# Fitting a nanobody to the GldM C-terminal domain

This site poses a problem of mixed chemistry. Its β-strands expose oily isoleucine and phenylalanine side chains among polar and charged ones, so a binder has to cover the first kind while leaving the second with partners or access to water. The target is a Flavobacterium protein annotated as containing the C-terminal domain of the gliding motility-associated protein GldM, and the binder is a 124-residue nanobody.

Target sequence: MKRILYIFLCLPLLHFSQKKDCIYDFEEKTDSTYIKATNGKLMYEKVFGNSKEFIQFKLINNNGIPTLEFQQIQKSQDFIPVRCFNNKSKVILQLEDGKIISLISAVEDVCSNLTYIDSEKSNIRILNAYFLFTKTNYESLKKSRITVMRVHYAGESKDYIISDELQSEILNERVKPSLYFIENLECIE

Starting nanobody: QVQLQESGGGLVQAGGSLRLSCAASGRTGTLFAMGWFRQAPGKEREFVAAVILSVGIAYYADSVKGRFTISRDNAKNTVFLQMNSLKPEDTAVYYCAGRVKPDPLRSVEDADYWGKGTQVTVSS

Co-folded model of the target and the binder:
């Protein structure tokens, strides 16, 4: 007469929808290749006068290697100084729980190109690069919000405040950059 | 591979409007920019408008600025060209183009993928 009660207590809580539906910009799997990439997410936007700066992230599983795609886009009617990454470059993430996480460059030398758009009377620079997660710090990113990102470019460092909520003035888009890794790292596992 | 498919072309009187669509399929996440080019009979293919997909920065040829608007719907991997105040000089085959490299799409040589084109004819 007590078997029914024990069966209820022994049933595991199956979170059958425990993995969120992940959105991929592409996924390719062959016998020798497995690559998938999440859609891009806005992490930082600064609008000051005629100048705009955007940073976006994309996560990539490159044959089992988790990789961050870092894309920076700058637009201004003024000159935009070049920025470069080299093999010593890093993306350093300060987490809300006090941990500091470093992502290391997967590129040798890459610099932003300057393009002038005459119809807009504006310069555009685009810097696109890839960073690798270190083994010891990957799991920490899944547990805590980002507060500050420090980017070590070739020859300079810059700090970026990573907000809990970003309403893009230009894109008319709302995102939650501080939650980026908490929400998205499982998609490339 | 990315496939681009245009739609929305047609015949319209001068002063009228048309809206072109370009749907991307396949490895669409590799695209950095999408845009529109056009080719009038006997002329070279020329840039019309483009958008950087990640940040929505749009830019235009001088001949269409203020009349044409490019927009995107990233959820549907589609870009649109709203063409207002059409002139007979806008008569052309309009081609959708896509660029993978993280640089602005501005010239024919910049495009990695092309659609088959859609005819736009503006009558006097």
């Amino acid at each position: 007469m007590k078997r029914i009660l024990y069966i209820f207590l022994c049933l595991p809580l199956l979170h059958f929808s425990q993995k969120k539906d992940c959105i991929y910009d592409f996924e390719e799997k062959t016998d020798s290749t497995y690559i998938k990439a999440t859609n891009g997410k806005l992490m930082y936007e600064k609008v000051f006068g005629n100048s705009k700066e955007f940073i976006q992230f994309k996560l990539i599983n490159n044959n089992g290697i988790p990789t961050l795609e870092f894309q920076q886009i700058q637009k201004s009617q003024d000159f935009i100084p070049v920025r470069c990454f080299n093999n010593k470059s890093k993306v350093i993430l300060q987490l809300e729980d006090g941990k500091i996480i470093s992502l290391i460059s997967a590129v040798e030398d890459v610099c932003s190109n300057l393009t002038y758009i005459d119809s807009e009377k504006s310069n555009i620079r685009i810097l696109n690069a890839y960073f690798l997660f270190t083994k010891t710090n990957y799991e920490s990113l899944k547990k805590s919000r980002i507060t500050v990102m420090r980017v070590h470019y070739a020859g300079e460092s810059k700090d970026y405040i990573i907000s809990d909520e970003l309403q893009s003035e230009i894109l008319n888009e709302r995102v939650k950059p501080s939650l980026y890794f908490i929400e998205n790292l499982e998609c490339i596992e | 591979q990315v496939q681009l498919q245009e739609s929305g072309g047609g015949l319209v009187q001068a002063g009228g409007s048309l809206r072109l669509s370009c749907a991307a399929s396949g490895r669409t996440g590799t695209l950095f920019a999408m845009g529109w080019f056009r080719q009038a009979p006997g002329k070279e293919r020329e840039f019309v408008a483009a958008v950087i997909l990640s940040v929505g920065i749009a830019y235009y040829a001088d001949s269409v600025k203020g009349r044409f608007t490019i927009s995107r719907d990233n959820a549907k991997n589609t870009v649109f060209l709203q063409m207002n105040s059409l002139k007979p000089e806008d008569t052309a085959v309009y081609y959708c183009a896509g660029r993978v490299k993280p640089d602005p799409l501005r010239s024919v040589e910049d495009a990695d993928y092309w659609g088959k084109g859609t005819q736009v004819t503006v009558s006097s």

Every structure and binding effect here comes from a computer model, and none has been measured. Residues are numbered sequentially along each chain, without an antibody numbering scheme. Each candidate is compared with the baseline, the best design up to that point.

## 1. What do leucine in place of Ile52 and glutamate in place of Ser54 do?

The pair makes a far poorer predicted binder. In the nanobody's CDR2 loop, Ser54 hydrogen-bonds to the target's Gln56, while Ile52 only brushes target Ile73, Ile124 and Ile126. The model cannot place the candidate reliably. Glutamate may be too long for serine's spot, though either substitution could be responsible.

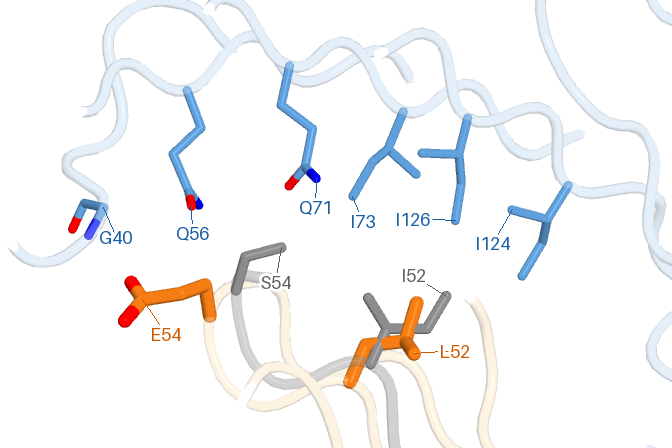
Glu54 and Leu52 near target Gln56, Ile73, Ile124 and Ile126, with old side chains in gray, new ones in orange and target residues in blue. In every panel, a dashed line is a polar contact in that particular model; a bond that most other predictions lack is treated as absent in the text.

## 2. How does proline in place of Asp103 fare?

The predicted effect is strongly negative. Asp103, in CDR3, hydrogen-bonds to the target's Asn113, and with proline no dependable complex emerges. Proline cannot make that side-chain bond, and its ring may also force the loop out of shape.

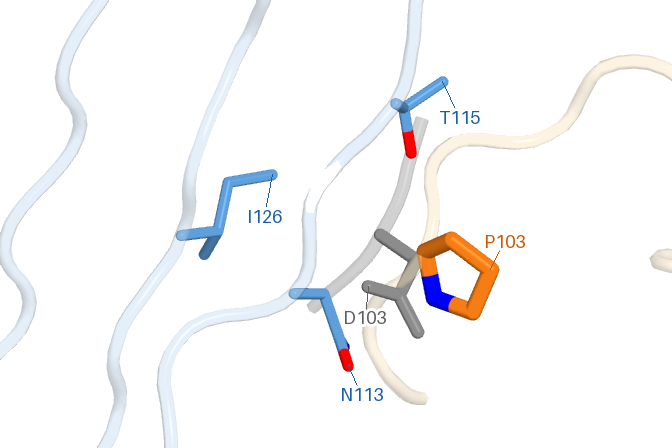
Proline in place of Asp103, with target Asn113, Thr115 and Ile126.

## 3. What about glutamate in place of Gly29, with histidine in place of Arg106?

Predicted affinity is much lower, and the binding arrangement becomes uncertain. Gly29 in CDR1 grazes the target's Asp25 and Lys58. Arg106 in CDR3 rests on target Thr115 and Ile117 and hydrogen-bonds to the Tyr116 backbone. Glutamate might repel Asp25, or histidine might fall short of arginine's partners.

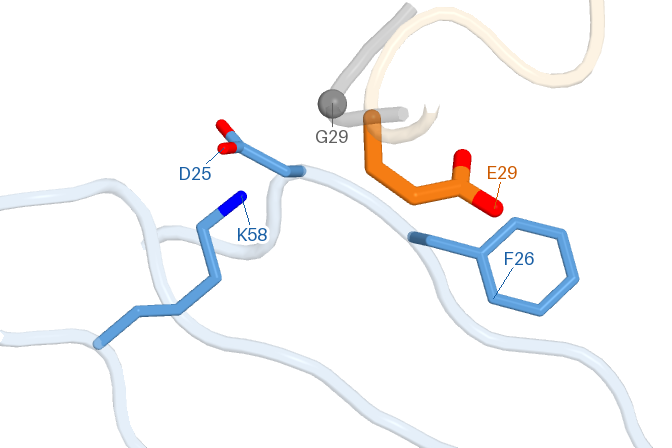
Glutamate in place of Gly29, with target Asp25, Phe26 and Lys58.

## 4. What happens with arginine in place of Pro104?

This candidate is far less likely to bind, by the model. CDR3's Pro104 nestles against the target's Thr115 and Ile126, whereas the arginine version finds no convincing fit. A long, charged side chain is probably too much for this compact, partly oily spot.

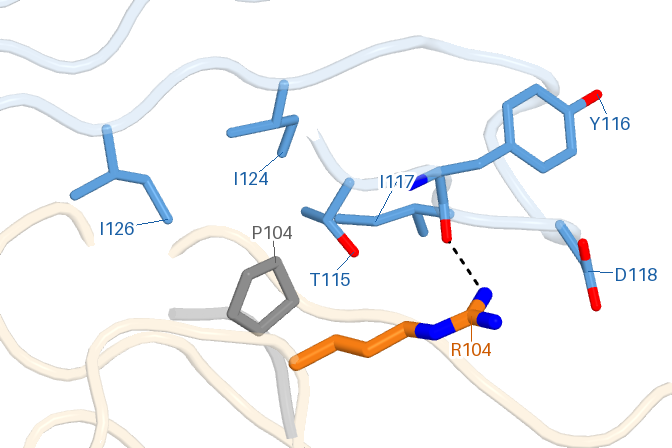
Arginine in place of Pro104, with target Thr115, Ile124 and Ile126.

## 5. Does serine in place of Gly29 make a difference?

It is predicted to be very harmful. Glycine makes only glancing contact with target Asp25 and Lys58, so the contacts do little to explain why the model can no longer settle on a complex. CDR1 may need a backbone shape that glycine adopts most easily.

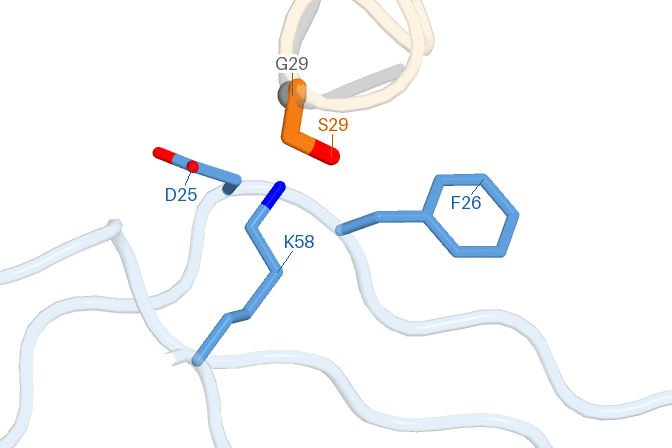
Serine in place of Gly29, with target Asp25, Phe26 and Lys58.

## 6. What comes of leucine in place of Gly56?

The result is a better predicted binder. Glycine at this CDR2 position hardly reaches Leu171, in a target loop, while leucine lies against it. The nanobody's Ile52 also settles onto target Ile124. Covering more hydrophobic surface is the likely benefit, and Leu56 joins the baseline.

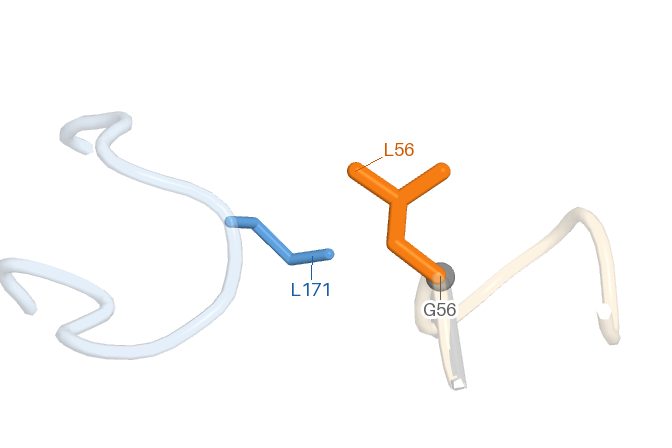
Leucine in place of Gly56, with target Leu171.

## 7. How do proline in place of Ile57 and glutamine in place of Asp103 play out?

Together they sharply lower predicted affinity, leaving no trustworthy model of the complex. In the baseline, CDR2's Ile57 leans on the target's Lys75 and Asp103 bonds to target Asn113. Both loops change at once, so the cause could lie in either.

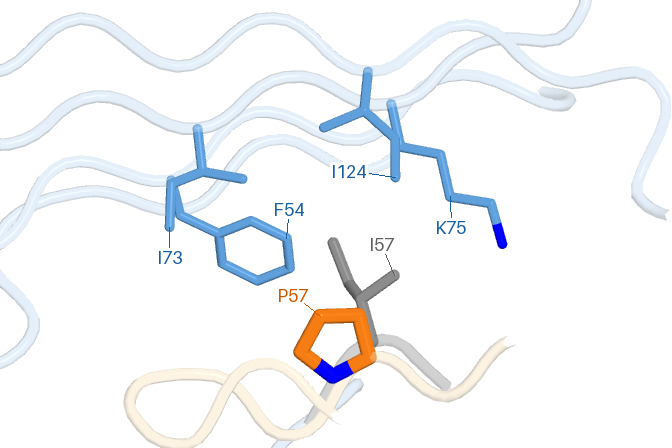
Proline in place of Ile57, overlaid on the baseline's pose, with target Phe54, Ile73 and Lys75.

## 8. What does asparagine in place of Gly29 do?

The predicted effect is negative. In the current baseline, Gly29 forms a backbone-to-backbone hydrogen bond with the target's Asp25. Asparagine instead touches Asp25 and bonds to the backbone of target Tyr24 and Asp25. These contacts look attractive but may not repay the loss of glycine's flexibility.

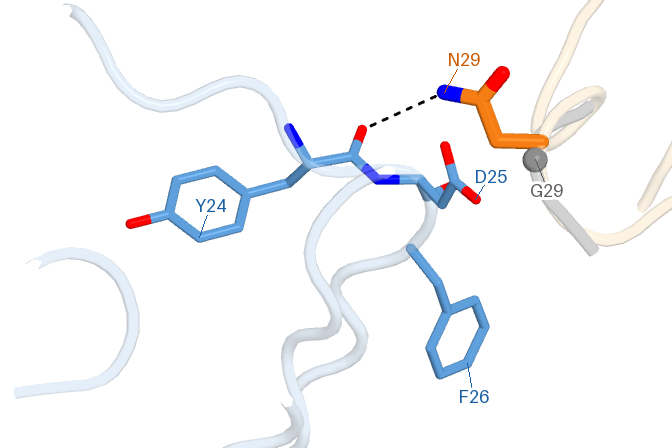
Asparagine in place of Gly29, with target Tyr24, Asp25 and Phe26.

## 9. And isoleucine in place of Ser54?

By the model, binding becomes much less likely. Ser54 uses both backbone and side chain to hydrogen-bond with the target's Gln56, and the isoleucine candidate cannot be positioned with any certainty. With no hydroxyl and more bulk, it probably suits this polar spot badly.

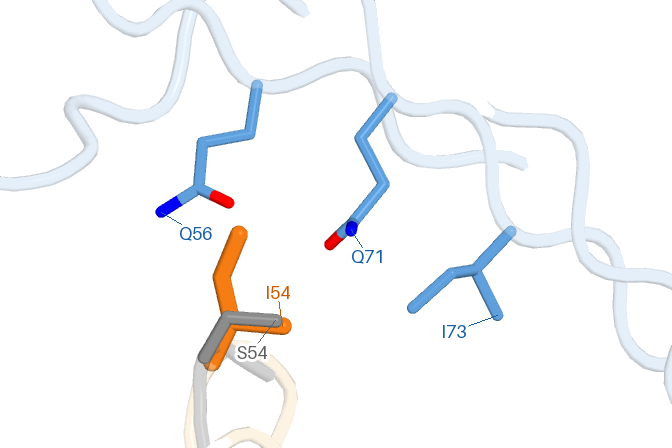
Isoleucine in place of Ser54, with target Gln56, Gln71 and Ile73.

## 10. What changes with leucine in place of Phe32?

Predicted affinity falls steeply. The CDR1 ring spans the target's Gln71, Ile73 and Ile126, whereas leucine only skims target Gln71 and Asn128. Nanobody Thr30 also leaves target Phe26, and Pro102 leaves Asn128. New contacts from nanobody Gly29, Ser54 and Pro104 do not compensate, suggesting that this patch needs a broad side chain.

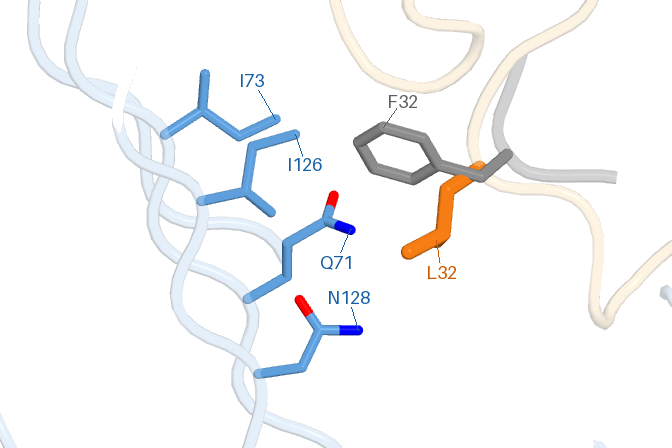
Leucine in place of Phe32, with target Gln71, Ile73, Ile126 and Asn128.

## 11. How does phenylalanine in place of Thr30 compare?

It gives a poorer predicted binder. Either side chain at this CDR1 position lies against the target's Phe26, so the ring finds no new partner. Elsewhere, nanobody Ser54 gains a hydrogen bond to target Gln71, and framework Lys65 stops resting on target Ser119. These shifts offer no clear explanation.

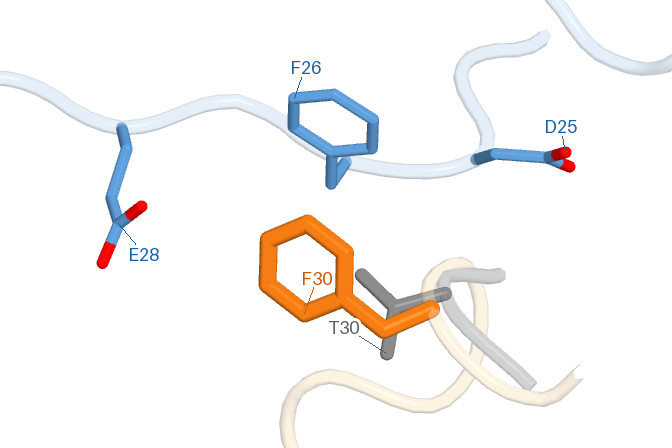
Phenylalanine in place of Thr30, with target Asp25, Phe26 and Glu28.

## 12. What is the effect of arginine in place of Ile57?

The substitution is predicted to do considerable harm, and the model loses its hold on the complex. Ile57 sits against the target's Lys75, whose hydrocarbon stem can partner an oily side chain. Arginine probably fits less snugly and would bring like charges together.

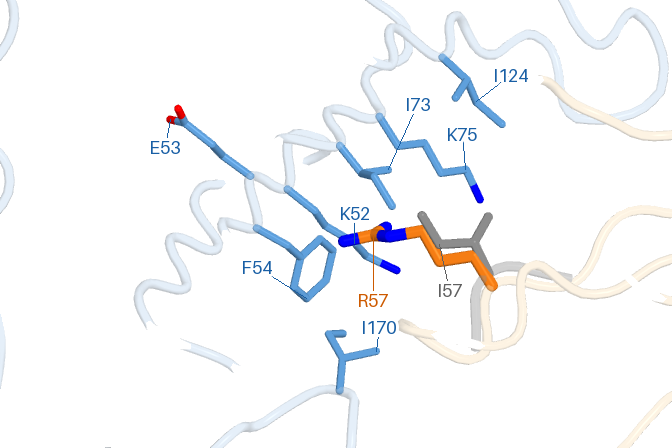
Arginine in place of Ile57, overlaid on the baseline's pose, with target Phe54, Ile73 and Lys75.

## 13. What follows from histidine in place of Gly29 and tyrosine in place of Thr30?

This is a much poorer predicted binder. Histidine touches the target's Asp25 but lacks glycine's backbone bond to it, and tyrosine keeps threonine's contact with target Phe26. Nanobody Phe32 also slips off target Gln71. The rings may distort CDR1, though their effects cannot be separated.

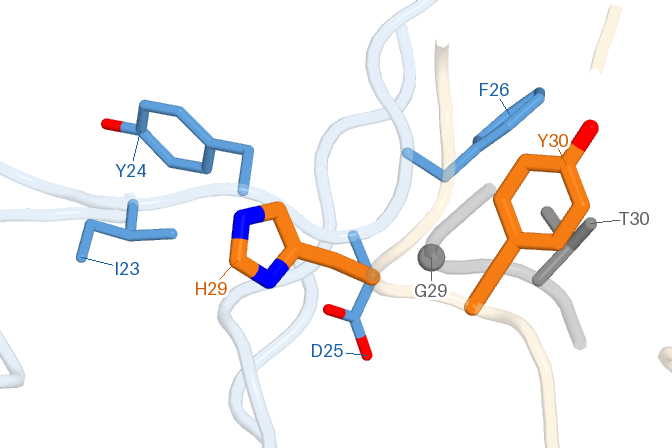
His29 and Tyr30, with target Tyr24, Asp25 and Phe26.

## 14. Where does threonine in place of Pro104 lead?

Predicted affinity is much higher. Threonine keeps proline's contact with the target's Thr115, adds a hydrogen bond to it, and rests on target Ile124 instead of Ile126. CDR2 adjusts too: Ile52 moves from target Ile124 to Ile73, Ile57 meets target Phe54, and Tyr59 meets target Ile124.

Unlike arginine, threonine is compact, and its hydroxyl and methyl seem to match this half-polar, half-oily spot. Thr104 joins Leu56 in the baseline.

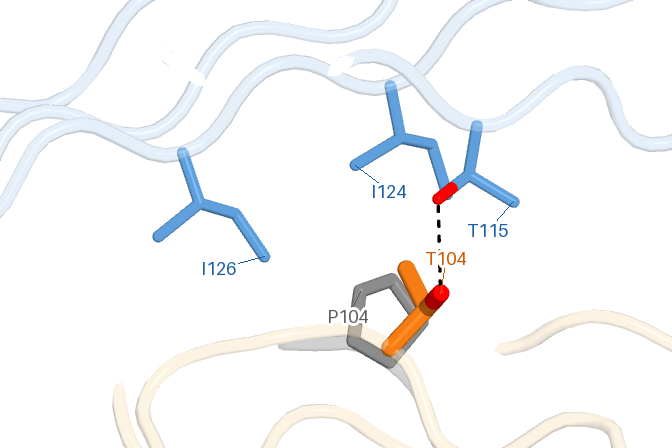
Threonine in place of Pro104, with target Thr115, Ile124 and Ile126.

## 15. What about arginine in place of Ser54, with glycine in place of Pro102?

The predicted effect is strongly negative, with no reliable binding geometry. The baseline's Ser54 makes a backbone hydrogen bond to target Gln56, and CDR3's Pro102 lies against target Asn128. Crowding at position 54 would agree with the earlier candidates, but glycine could also loosen CDR3.

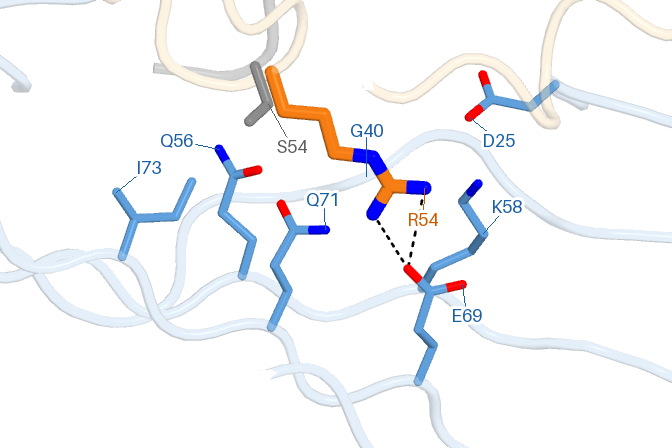
Arginine in place of Ser54, with target Gln56, Gln71 and Ile73.

## 16. How do alanine in place of Ile57 and tyrosine in place of Arg106 fare?

The combination is far less likely to bind, by the model. Ile57 covers the target's Phe54 and Lys75, while alanine holds no lasting contact. Tyrosine stays on target Thr115 and Ile117 but gives up arginine's bond to the Tyr116 backbone. Either loss could matter.

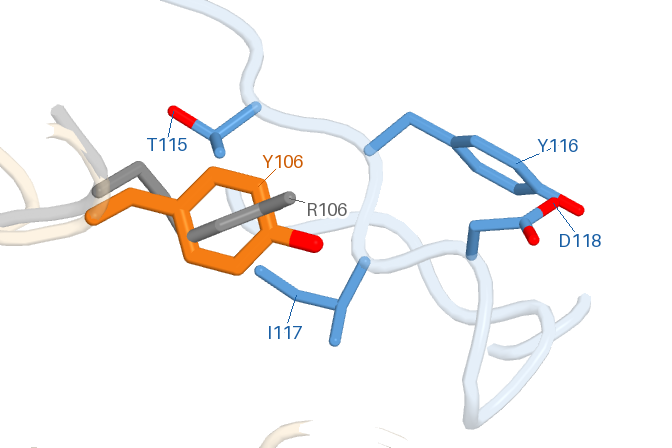
Tyrosine in place of Arg106, with target Thr115, Tyr116 and Ile117.

## 17. How do threonine in place of Ala58 and tyrosine in place of Arg106 fare?

The combination is predicted to be helpful, and both substitutions enter the baseline. CDR2's Ala58 scarcely meets the target's Lys75 and Glu120, whereas Thr58 hydrogen-bonds to Lys75 through its backbone. Tyr106 again lies on target Thr115 and Ile117 without arginine's bond. Framework Asp62 loses a bond to the target's Ser119 backbone but also escapes the like charge of target Asp118.

Neither substitution can take the credit alone. Since Tyr106 is tolerated here, Ala57 is the likelier cause of the previous result.

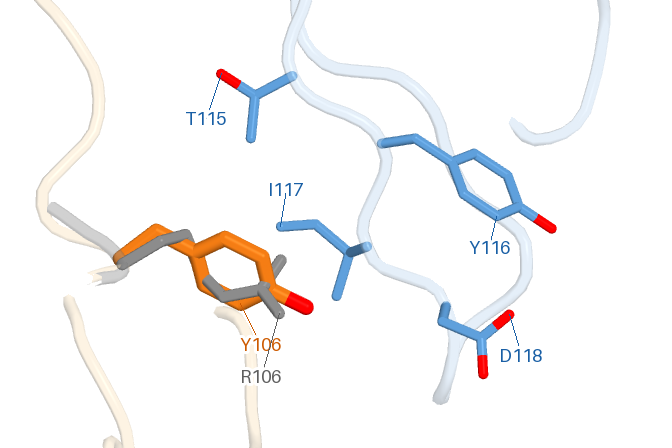
Tyrosine in place of Arg106, with target Thr115, Ile117 and Asp118.

## What this target wants

The best design overall carries Leu56, Thr58, Thr104 and Tyr106. It is a far better predicted binder than the starting nanobody, with a confidently modelled interface.

Final nanobody: QVQLQESGGGLVQAGGSLRLSCAASGRTGTLFAMGWFRQAPGKEREFVAAVILSVLITYYADSVKGRFTISRDNAKNTVFLQMNSLKPEDTAVYYCAGRVKPDTLYSVEDADYWGKGTQVTVSS

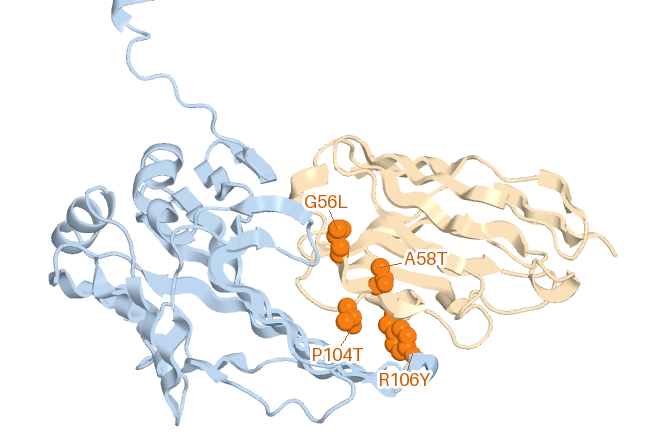
The final complex, with the target in pale blue, the nanobody in pale orange and the changed side chains as orange spheres.

The predictions favor well-fitted hydrophobic cover: the nanobody's aromatic Phe32 over target Ile73 and Ile126, its branched Ile57 against target Phe54 and Lys75, and its Leu56 on target Leu171. Alongside Thr58, they accept tyrosine at 106 over target Thr115 and Ile117.

At the polar spots, they favor short hydrogen-bonding side chains: Ser54 for target Gln56, Asp103 for target Asn113 and, as the largest predicted gain, Thr104 for target Thr115.

They argue against replacing the nanobody's Gly29, enlarging Thr30 or Ser54, shrinking Phe32, or putting proline at 103 or arginine at 57 or 104. In these models, an extra contact pays off only when the side chain making it also suits the space and the loop.